# Reshaping a minibinder against a hemerythrin-like protein

The starting design is a 63-residue minibinder modelled against a hemerythrin-like domain-containing protein from Sulfurimonas. Its second helix lies along the target's Arg51, Leu98 and Arg102, and its third covers the target's Leu55, Met59, Leu60 and Ile63. All structures and binding outcomes here are predicted rather than measured.

Target: MFFSFFSSKNQKLVKKWKSEHEEMVISAHKIIAAYSLDDKDSVRKELITLRKLALEHLMLEDIELFKLLREDKDLEENTEEKIREFRDTFRDTKSSLLDFLREYTQEDAQLDKRFFDIFSNIVSVLSKRIDFEENNLYISLEEK

Starting binder: MTFEELVDEAEEFAASGNDEAKEERKKKLMDALEDFYLEYMKNGEIDDDDAEALFAIFRILEQ

Computed backbone of the complex, before any changes:
């Protein structure tokens, strides 16, 4: 195994984005634990945290990916296609996650069984997206 | 709400004091920010100035 003495810009971005993924996963697990304890105040508080983490991560990732498409003259055409495909493929997933978090961070939201069933599905979908990004897109970005 | 109105309201929010209405204003502004981001993502293009403004607004709202 070879260690680079200097990380590239893309390697630093991927490291940051993986850290943000971990924060989102930790936040999702805190919600599950709080719900299991019937601690609805903690569920509400952590949903607000998760919404902030998700919006910040998704927005900043998209901005950096668009910058790469626009400004990086050395970007391979295959990597360009992967960025465009990942953005388009997961657009509905991003909308669903953010719409759900907006709905269930409202003061009058009911944190009942229906909420938890939908949330559990969202966590599953989020985990699949994270795996796809880390095992495909991010690897392609680091190979630059 | 227009993007210029969002910028203006975020700046006013940053200048306002802590009161009971501030959390409700934050929620409304965060919803609007999210709507602009989702519309941007649907269109697939944002220039650098708009991207910087979206990020700056997010930072203001999460202060």
């Amino acid at each position: 195994m070879f260690f680079s003495f200097f990380s590239s810009k893309n390697q630093k971005l991927v490291k940051k984005w993986k850290s943000e993924h971990e924060e989102m996963v930790i936040s999702a697990h805190k919600i599950i634990a709080a719900y299991s304890l019937d601690d609805k105040d903690s569920v509400r508080k952590e949903l607000i945290t998760l919404r902030k983490l998700a919006l910040e991560h998704l927005m900043l990732e998209d901005i950096e990916l668009f910058k790469l498409l626009r400004e990086d003259k050395d970007l391979e055409e295959n990597t360009e296609e992967k960025i465009r495909e990942f953005r388009d493929t997961f657009r509905d997933t991003k909308s669903s996650l953010l719409d759900f978090l907006r709905e269930y961070t409202q003061e009058d939201a009911q944190l009942d069984k229906r909420f938890f069933d939908i949330f559990s599905n969202i966590v599953s979908v989020l985990s699949k997206r994270i795996d796809f990004e880390e095992n495909n897109l991010y690897i392609s970005l680091e190979e630059k | 709400m227009t993007f210029e109105e969002l910028v203006d309201e975020a700046e006013e929010f940053a200048a306002s004091g802590n009161d009971e209405a501030k959390e409700e204003r934050k929620k409304k502004l965060m919803d609007a920010l999210e709507d602009f981001y989702l519309e941007y993502m649907k269109n697939g293009e944002i220039d650098d100035d708009d991207a910087e403004a979206l990020f700056a607004i997010f930072r203001i709202l999460e202060q």

Each candidate changes the best design so far and is compared with it.

## Glu34 to Leu, Asp35 to Glu, Asp48 to Glu

Problem. Binder Glu34 pairs with target Arg51 and Arg102, touches Leu98 and sits near the like-charged Asp99. Binder Asp35 and Asp48 pair with target Arg102 and Arg70, respectively. What happens when one acid goes and the others lengthen?

Solution. The changes are predicted to strengthen binding greatly and are carried forward. Leu34 packs against target Arg51, Leu98 and Arg102. Both new glutamates keep their salt bridges, and Glu48 reaches target Phe66. Less repulsion and better packing may both contribute.

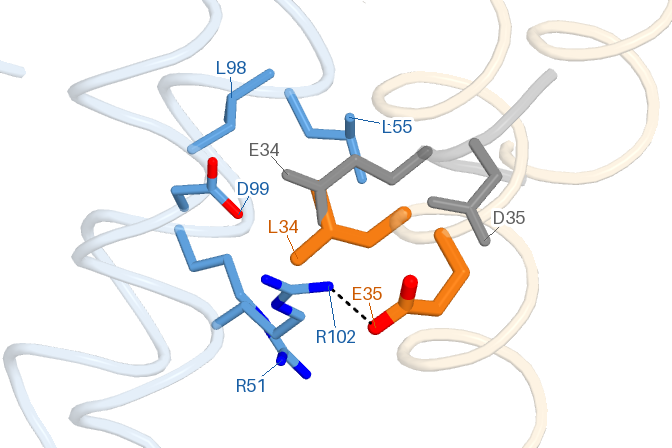
Glu34 to Leu and Asp35 to Glu near target Arg51, Leu98 and Arg102, with old side chains gray, new ones orange and target residues blue. The close-ups each come from a single predicted structure, whose polar contacts are dashed; a bond that most other predictions lack is treated as absent in the text.

## Lys27 to Asp, Met30 to Leu, Ala51 to Arg

Problem. Binder Lys27 and Met30 graze target Arg51, while Ala51, in the third helix, rests on target Phe66. How does this candidate fare?

Solution. It underperforms badly in silico. Asp27 pairs with target Lys52, which Leu30 also touches. The new arginine pairs with target Asp62 but approaches Arg87, so repulsion and lost packing may outweigh the salt bridges.

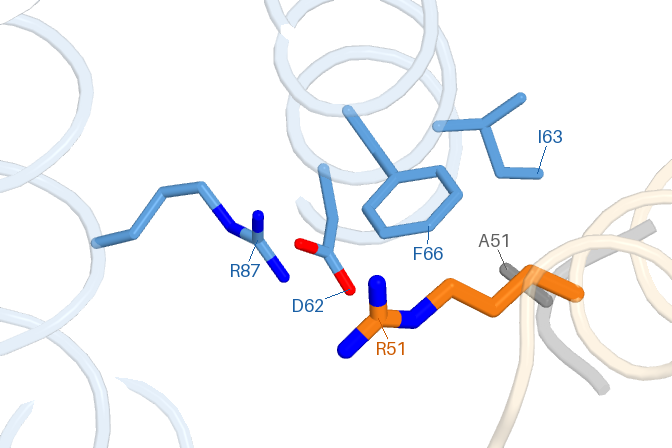
Ala51 to Arg near target Asp62, Phe66 and Arg87.

## Leu33 to Trp, Leu34 to Asp, Met41 to Gln

Problem. In the binder's second helix, Leu33 has no steady partner, Leu34 packs on target Arg51, Leu98 and Arg102, and Met41 on target Arg91 and Lys94. What do added bulk and polarity do?

Solution. They are expected to reduce affinity sharply, and no reliable pose emerges. Asp34 may revive the repulsion with target Asp99, though any of the changes could be responsible.

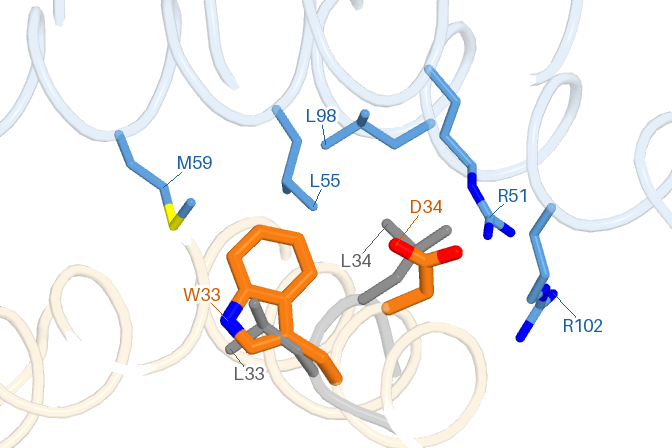
Leu34 to Asp and Leu33 to Trp, overlaid on the earlier pose near target Arg51, Met59 and Leu98.

## Leu33 to Lys, Tyr37 to Pro, Leu38 to Trp

Problem. Binder Leu33 is free, Tyr37 lies among target Leu55, Leu58, Met59 and Leu98 while hydrogen-bonding to Asp62, and Leu38 covers target Ser95, Leu98, Asp99 and Arg102. What follows?

Solution. Predicted binding weakens greatly, leaving the docking uncertain. Proline removes the tyrosine's ring and hydroxyl and probably distorts the helix, while tryptophan may crowd the site.

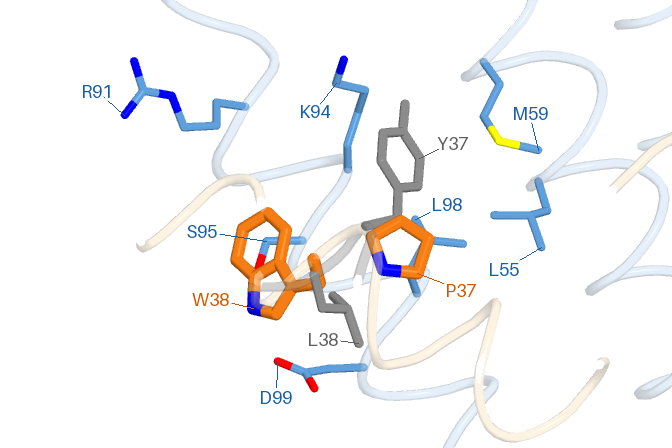
Leu38 to Trp and Tyr37 to Pro, overlaid on the earlier pose near target Met59, Ser95 and Leu98.

## Lys27 to Gln, Glu35 to Thr, Tyr37 to Ile

Problem. Binder Lys27 brushes target Arg51, Glu35 pairs with target Arg102, and Tyr37 both packs and hydrogen-bonds. How do these replacements compare?

Solution. The candidate falls far behind in silico, without a dependable pose. Threonine cannot form the salt bridge, nor isoleucine the tyrosine's hydrogen bonds, and either loss could matter.

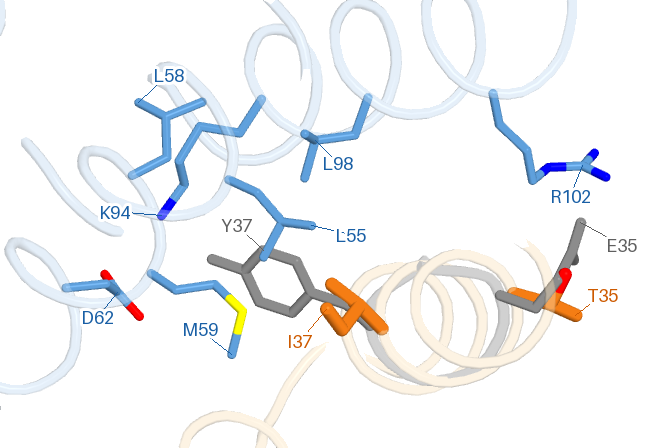
Tyr37 to Ile and Glu35 to Thr near target Leu58, Asp62 and Arg102.

## Glu52 to Ile

Problem. Glu52, in the binder's third helix, leans on target Ile63. What does a hydrophobic replacement do?

Solution. Expected affinity is about the same, and the change is not kept. Ile52 touches the same residue, suggesting that the acid is dispensable.

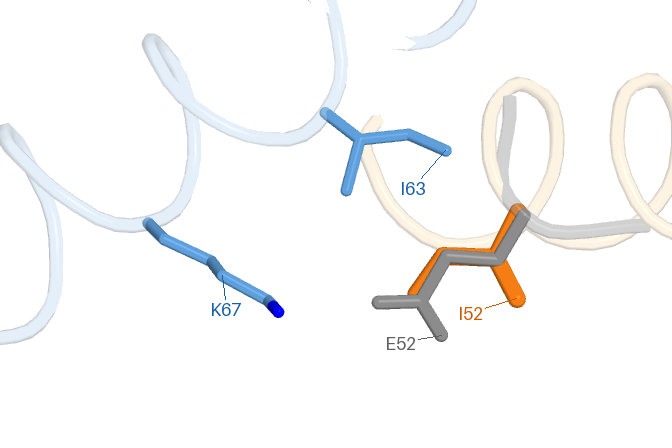
Glu52 to Ile near target Ile63 and Lys67.

## Leu38 to Asn

Problem. Binder Leu38 packs on target Ser95, Leu98, Asp99 and Arg102. How does a polar side chain compare?

Solution. It performs about equally in silico, so leucine stays. Asn38 hydrogen-bonds to target Ser95 and Asp99 and still touches Leu98, perhaps offsetting the lost packing.

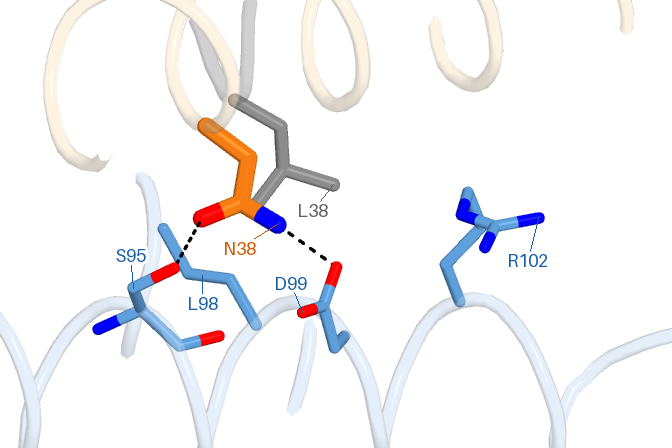
Leu38 to Asn near target Ser95, Leu98 and Asp99.

## Glu62 to Asp

Problem. Glu62, near the binder's end, touches target Lys52. Does shortening it matter?

Solution. Predicted binding hardly moves, and glutamate stays. The aspartate pairs with target Lys52 but nears Glu56, so attraction and repulsion may cancel.

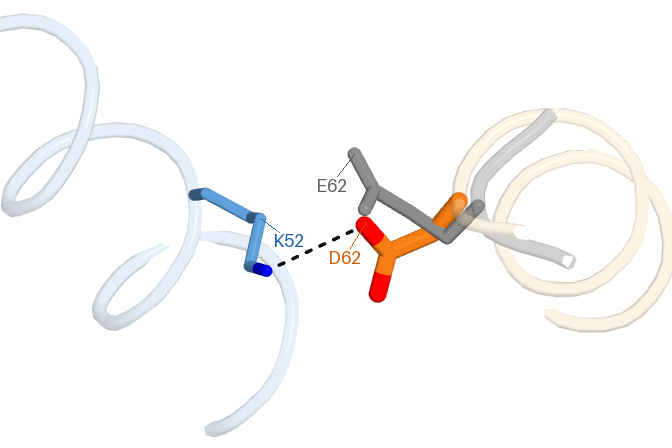
Glu62 to Asp beside target Lys52.

## Phe58 to Pro

Problem. Phe58, in the binder's third helix, spans target Lys52, Leu55, Glu56 and Met59. What does proline do here?

Solution. It is predicted to weaken binding greatly. Pro58 reaches only target Met59 and Leu60, and binder Glu48, Glu52 and Phe55 also lose packing. The missing ring and a strained helix are both plausible causes.

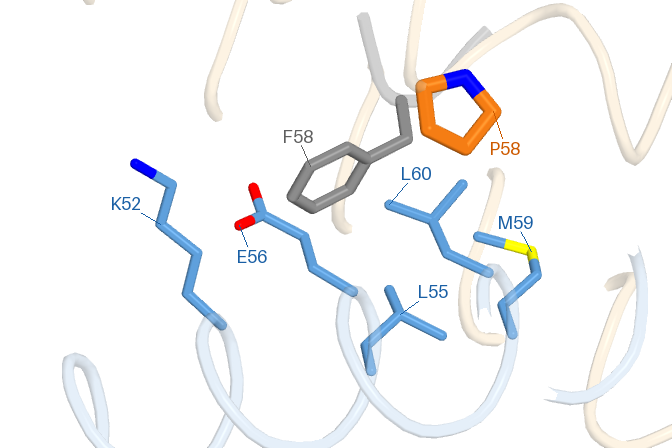
Phe58 to Pro near target Leu55, Met59 and Leu60.

## Leu38 to Phe, Glu48 to Arg

Problem. Binder Leu38 rests against target Leu98 and its neighbours, while Glu48 touches target Phe66 and pairs with Arg70. What do a ring and a reversed charge bring?

Solution. Expected affinity drops steeply, with no trustworthy pose. Arg48 would face the like-charged target Arg70, and Phe38 may be too bulky.

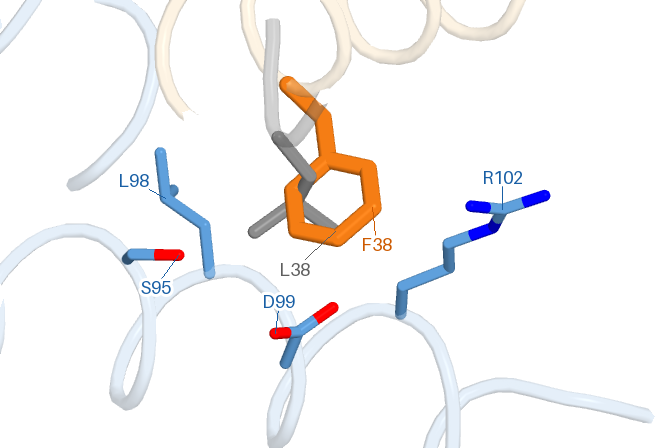
Leu38 to Phe near target Ser95, Leu98 and Arg102.

## Glu35 to Asp, Ile46 to Met, Phe55 to Ile

Problem. Binder Glu35 pairs with target Arg102, loop residue Ile46 skims target Asp62 and Phe66, and Phe55 covers target Met59, Leu60 and Ile63. What results?

Solution. The candidate underperforms by a wide margin in silico. Asp35 keeps the salt bridge and Met46 finds target Ile63, but Ile55 misses target Met59. Thinner packing may explain the decline.

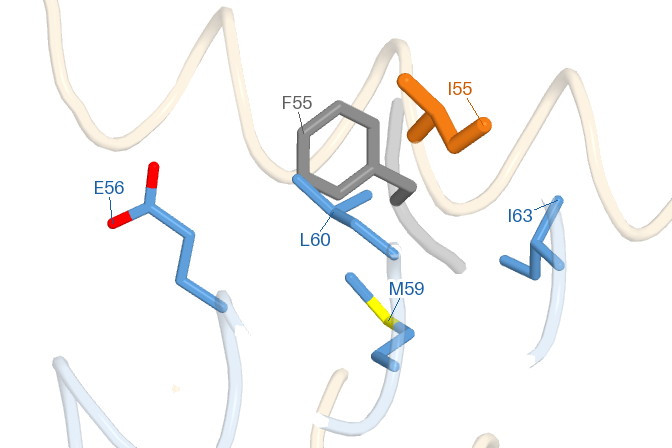
Phe55 to Ile near target Met59, Leu60 and Ile63.

## Ile46 to Lys, Phe55 to Ile, Glu62 to Gln

Problem. Binder Ile46 grazes target Phe66, Phe55 covers the patch around target Leu60, and Glu62 touches target Lys52. How does this combination do?

Solution. Binding is predicted to be much weaker. Lys46 and Gln62 find no steady partners, and Ile55 retains only target Ile63, so a shrunken interface is the likely reason.

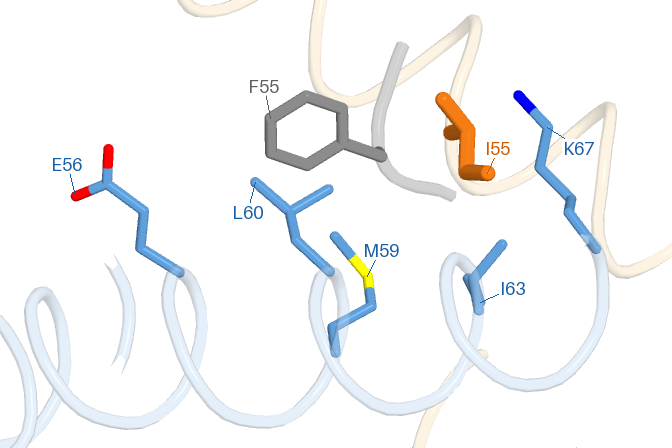
Phe55 to Ile near target Met59, Ile63 and Lys67.

## Asp31 to His, Phe55 to Ile

Problem. Binder Asp31 pairs with target Arg51, while Phe55 lies on target Met59, Leu60 and Ile63. What is the effect of replacing both?

Solution. The pair is expected to reduce affinity greatly. His31 merely brushes target Arg102, Ile55 again misses target Met59, and binder Tyr37 loses its bond to target Asp62. The repetition casts suspicion on Ile55, although it is never tested alone.

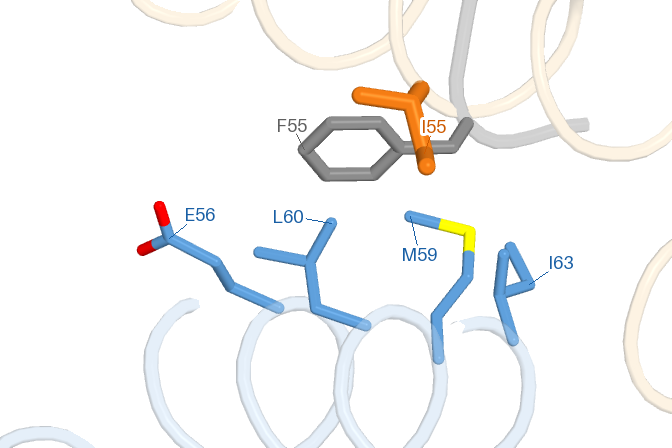
Phe55 to Ile near target Glu56, Met59 and Leu60.

## Leu38 to Gln, Glu52 to Asn, Phe55 to Val

Problem. Binder Leu38 packs around target Leu98, Glu52 on target Ile63, and Phe55 around target Leu60. How do two amides and a valine compare?

Solution. They underperform heavily in silico. Gln38 hydrogen-bonds to target Asp99 and the Ser95 backbone, and Asn52 to target Lys67. However, Val55 misses target Met59 and binder Tyr37 loses packing, apparently costing more than those bonds return.

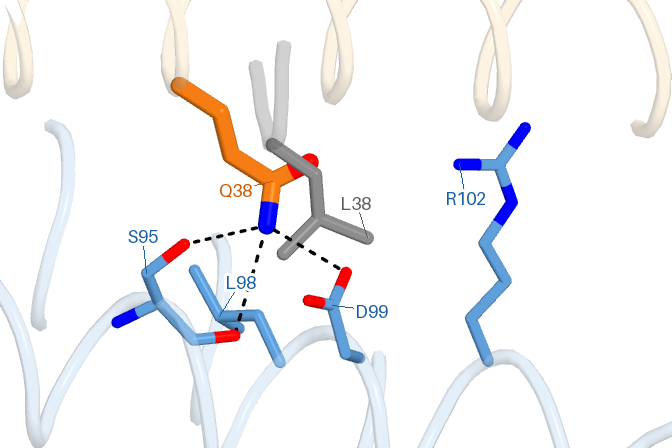
Leu38 to Gln near target Ser95, Leu98 and Asp99.

## Leu38 to Ile, Glu52 to Arg

Problem. Binder Leu38 meets target Ser95, Leu98, Asp99 and Arg102, and Glu52 meets target Ile63. What do an isomer and a charge reversal do?

Solution. They are predicted to strengthen binding, and both are carried forward. Ile38 packs on target Leu98 and Asp99, while Arg52 keeps target Ile63 despite nearing Arg70. Binder Asp31 switches from target Arg51 to Arg102. These contacts do not clearly explain the gain.

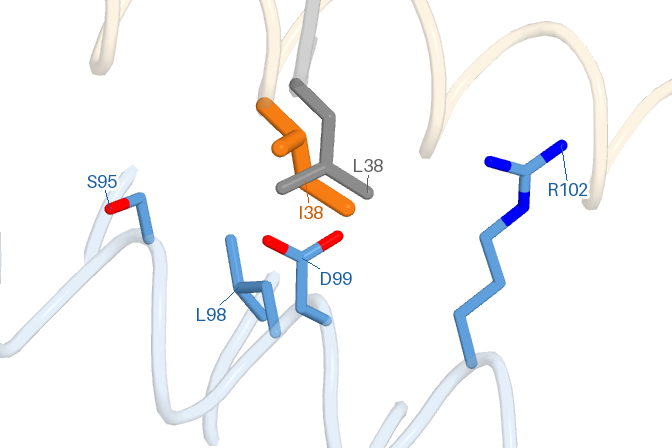
Leu38 to Ile near target Leu98, Asp99 and Arg102.

## Ile46 to Tyr

Problem. Ile46, in the binder's loop, now rests on target Phe66. How does tyrosine compare?

Solution. It is expected to enhance affinity and is kept. Tyr46 packs on target Phe66 and Asp62 and hydrogen-bonds to the latter. A ring tipped with a hydroxyl seems to suit this mixed aromatic and acidic surface.

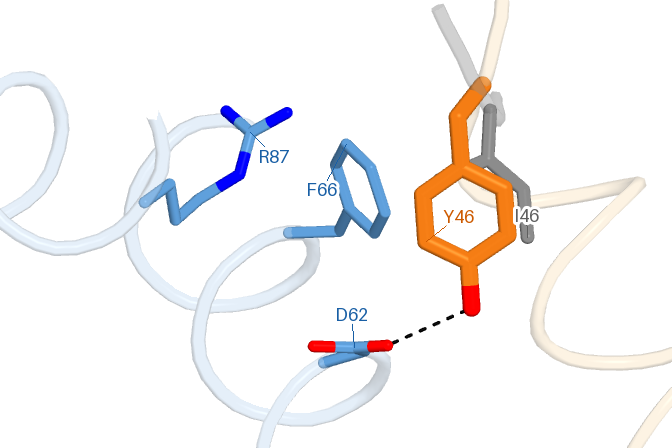
Ile46 to Tyr near target Asp62, Phe66 and Arg87.

## What this target wants

The best design overall carries Leu34, Glu35, Ile38, Tyr46, Glu48 and Arg52. It far outperforms the start in silico, with a confidently predicted interface.

Final binder: MTFEELVDEAEEFAASGNDEAKEERKKKLMDALLEFYIEYMKNGEYDEDDARALFAIFRILEQ

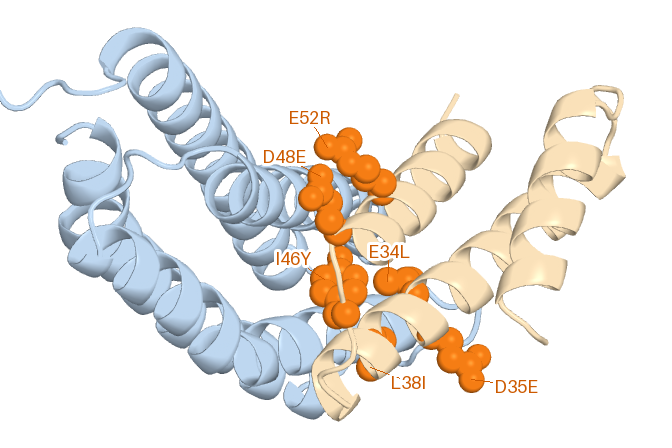
The final complex, with the target pale blue, the binder pale orange and side chains that differ from the start as orange spheres.

The predictions favor an aromatic centre: binder Tyr37, Phe55 and Phe58 around target Met59, with Tyr46 against target Phe66 and both tyrosines bonding to target Asp62. They also favor leucine at binder position 34 and acids at 31, 35 and 48, facing target Arg102 and Arg70. Binder position 38 accepts leucine, isoleucine or asparagine, and 52 tolerates varied chemistry.

The predictions argue against proline in the contacting helices, smaller residues at binder position 55, large rings at 38 and positive charge at 48 or 51. Most of these warnings come from combined changes, so individual blame remains uncertain.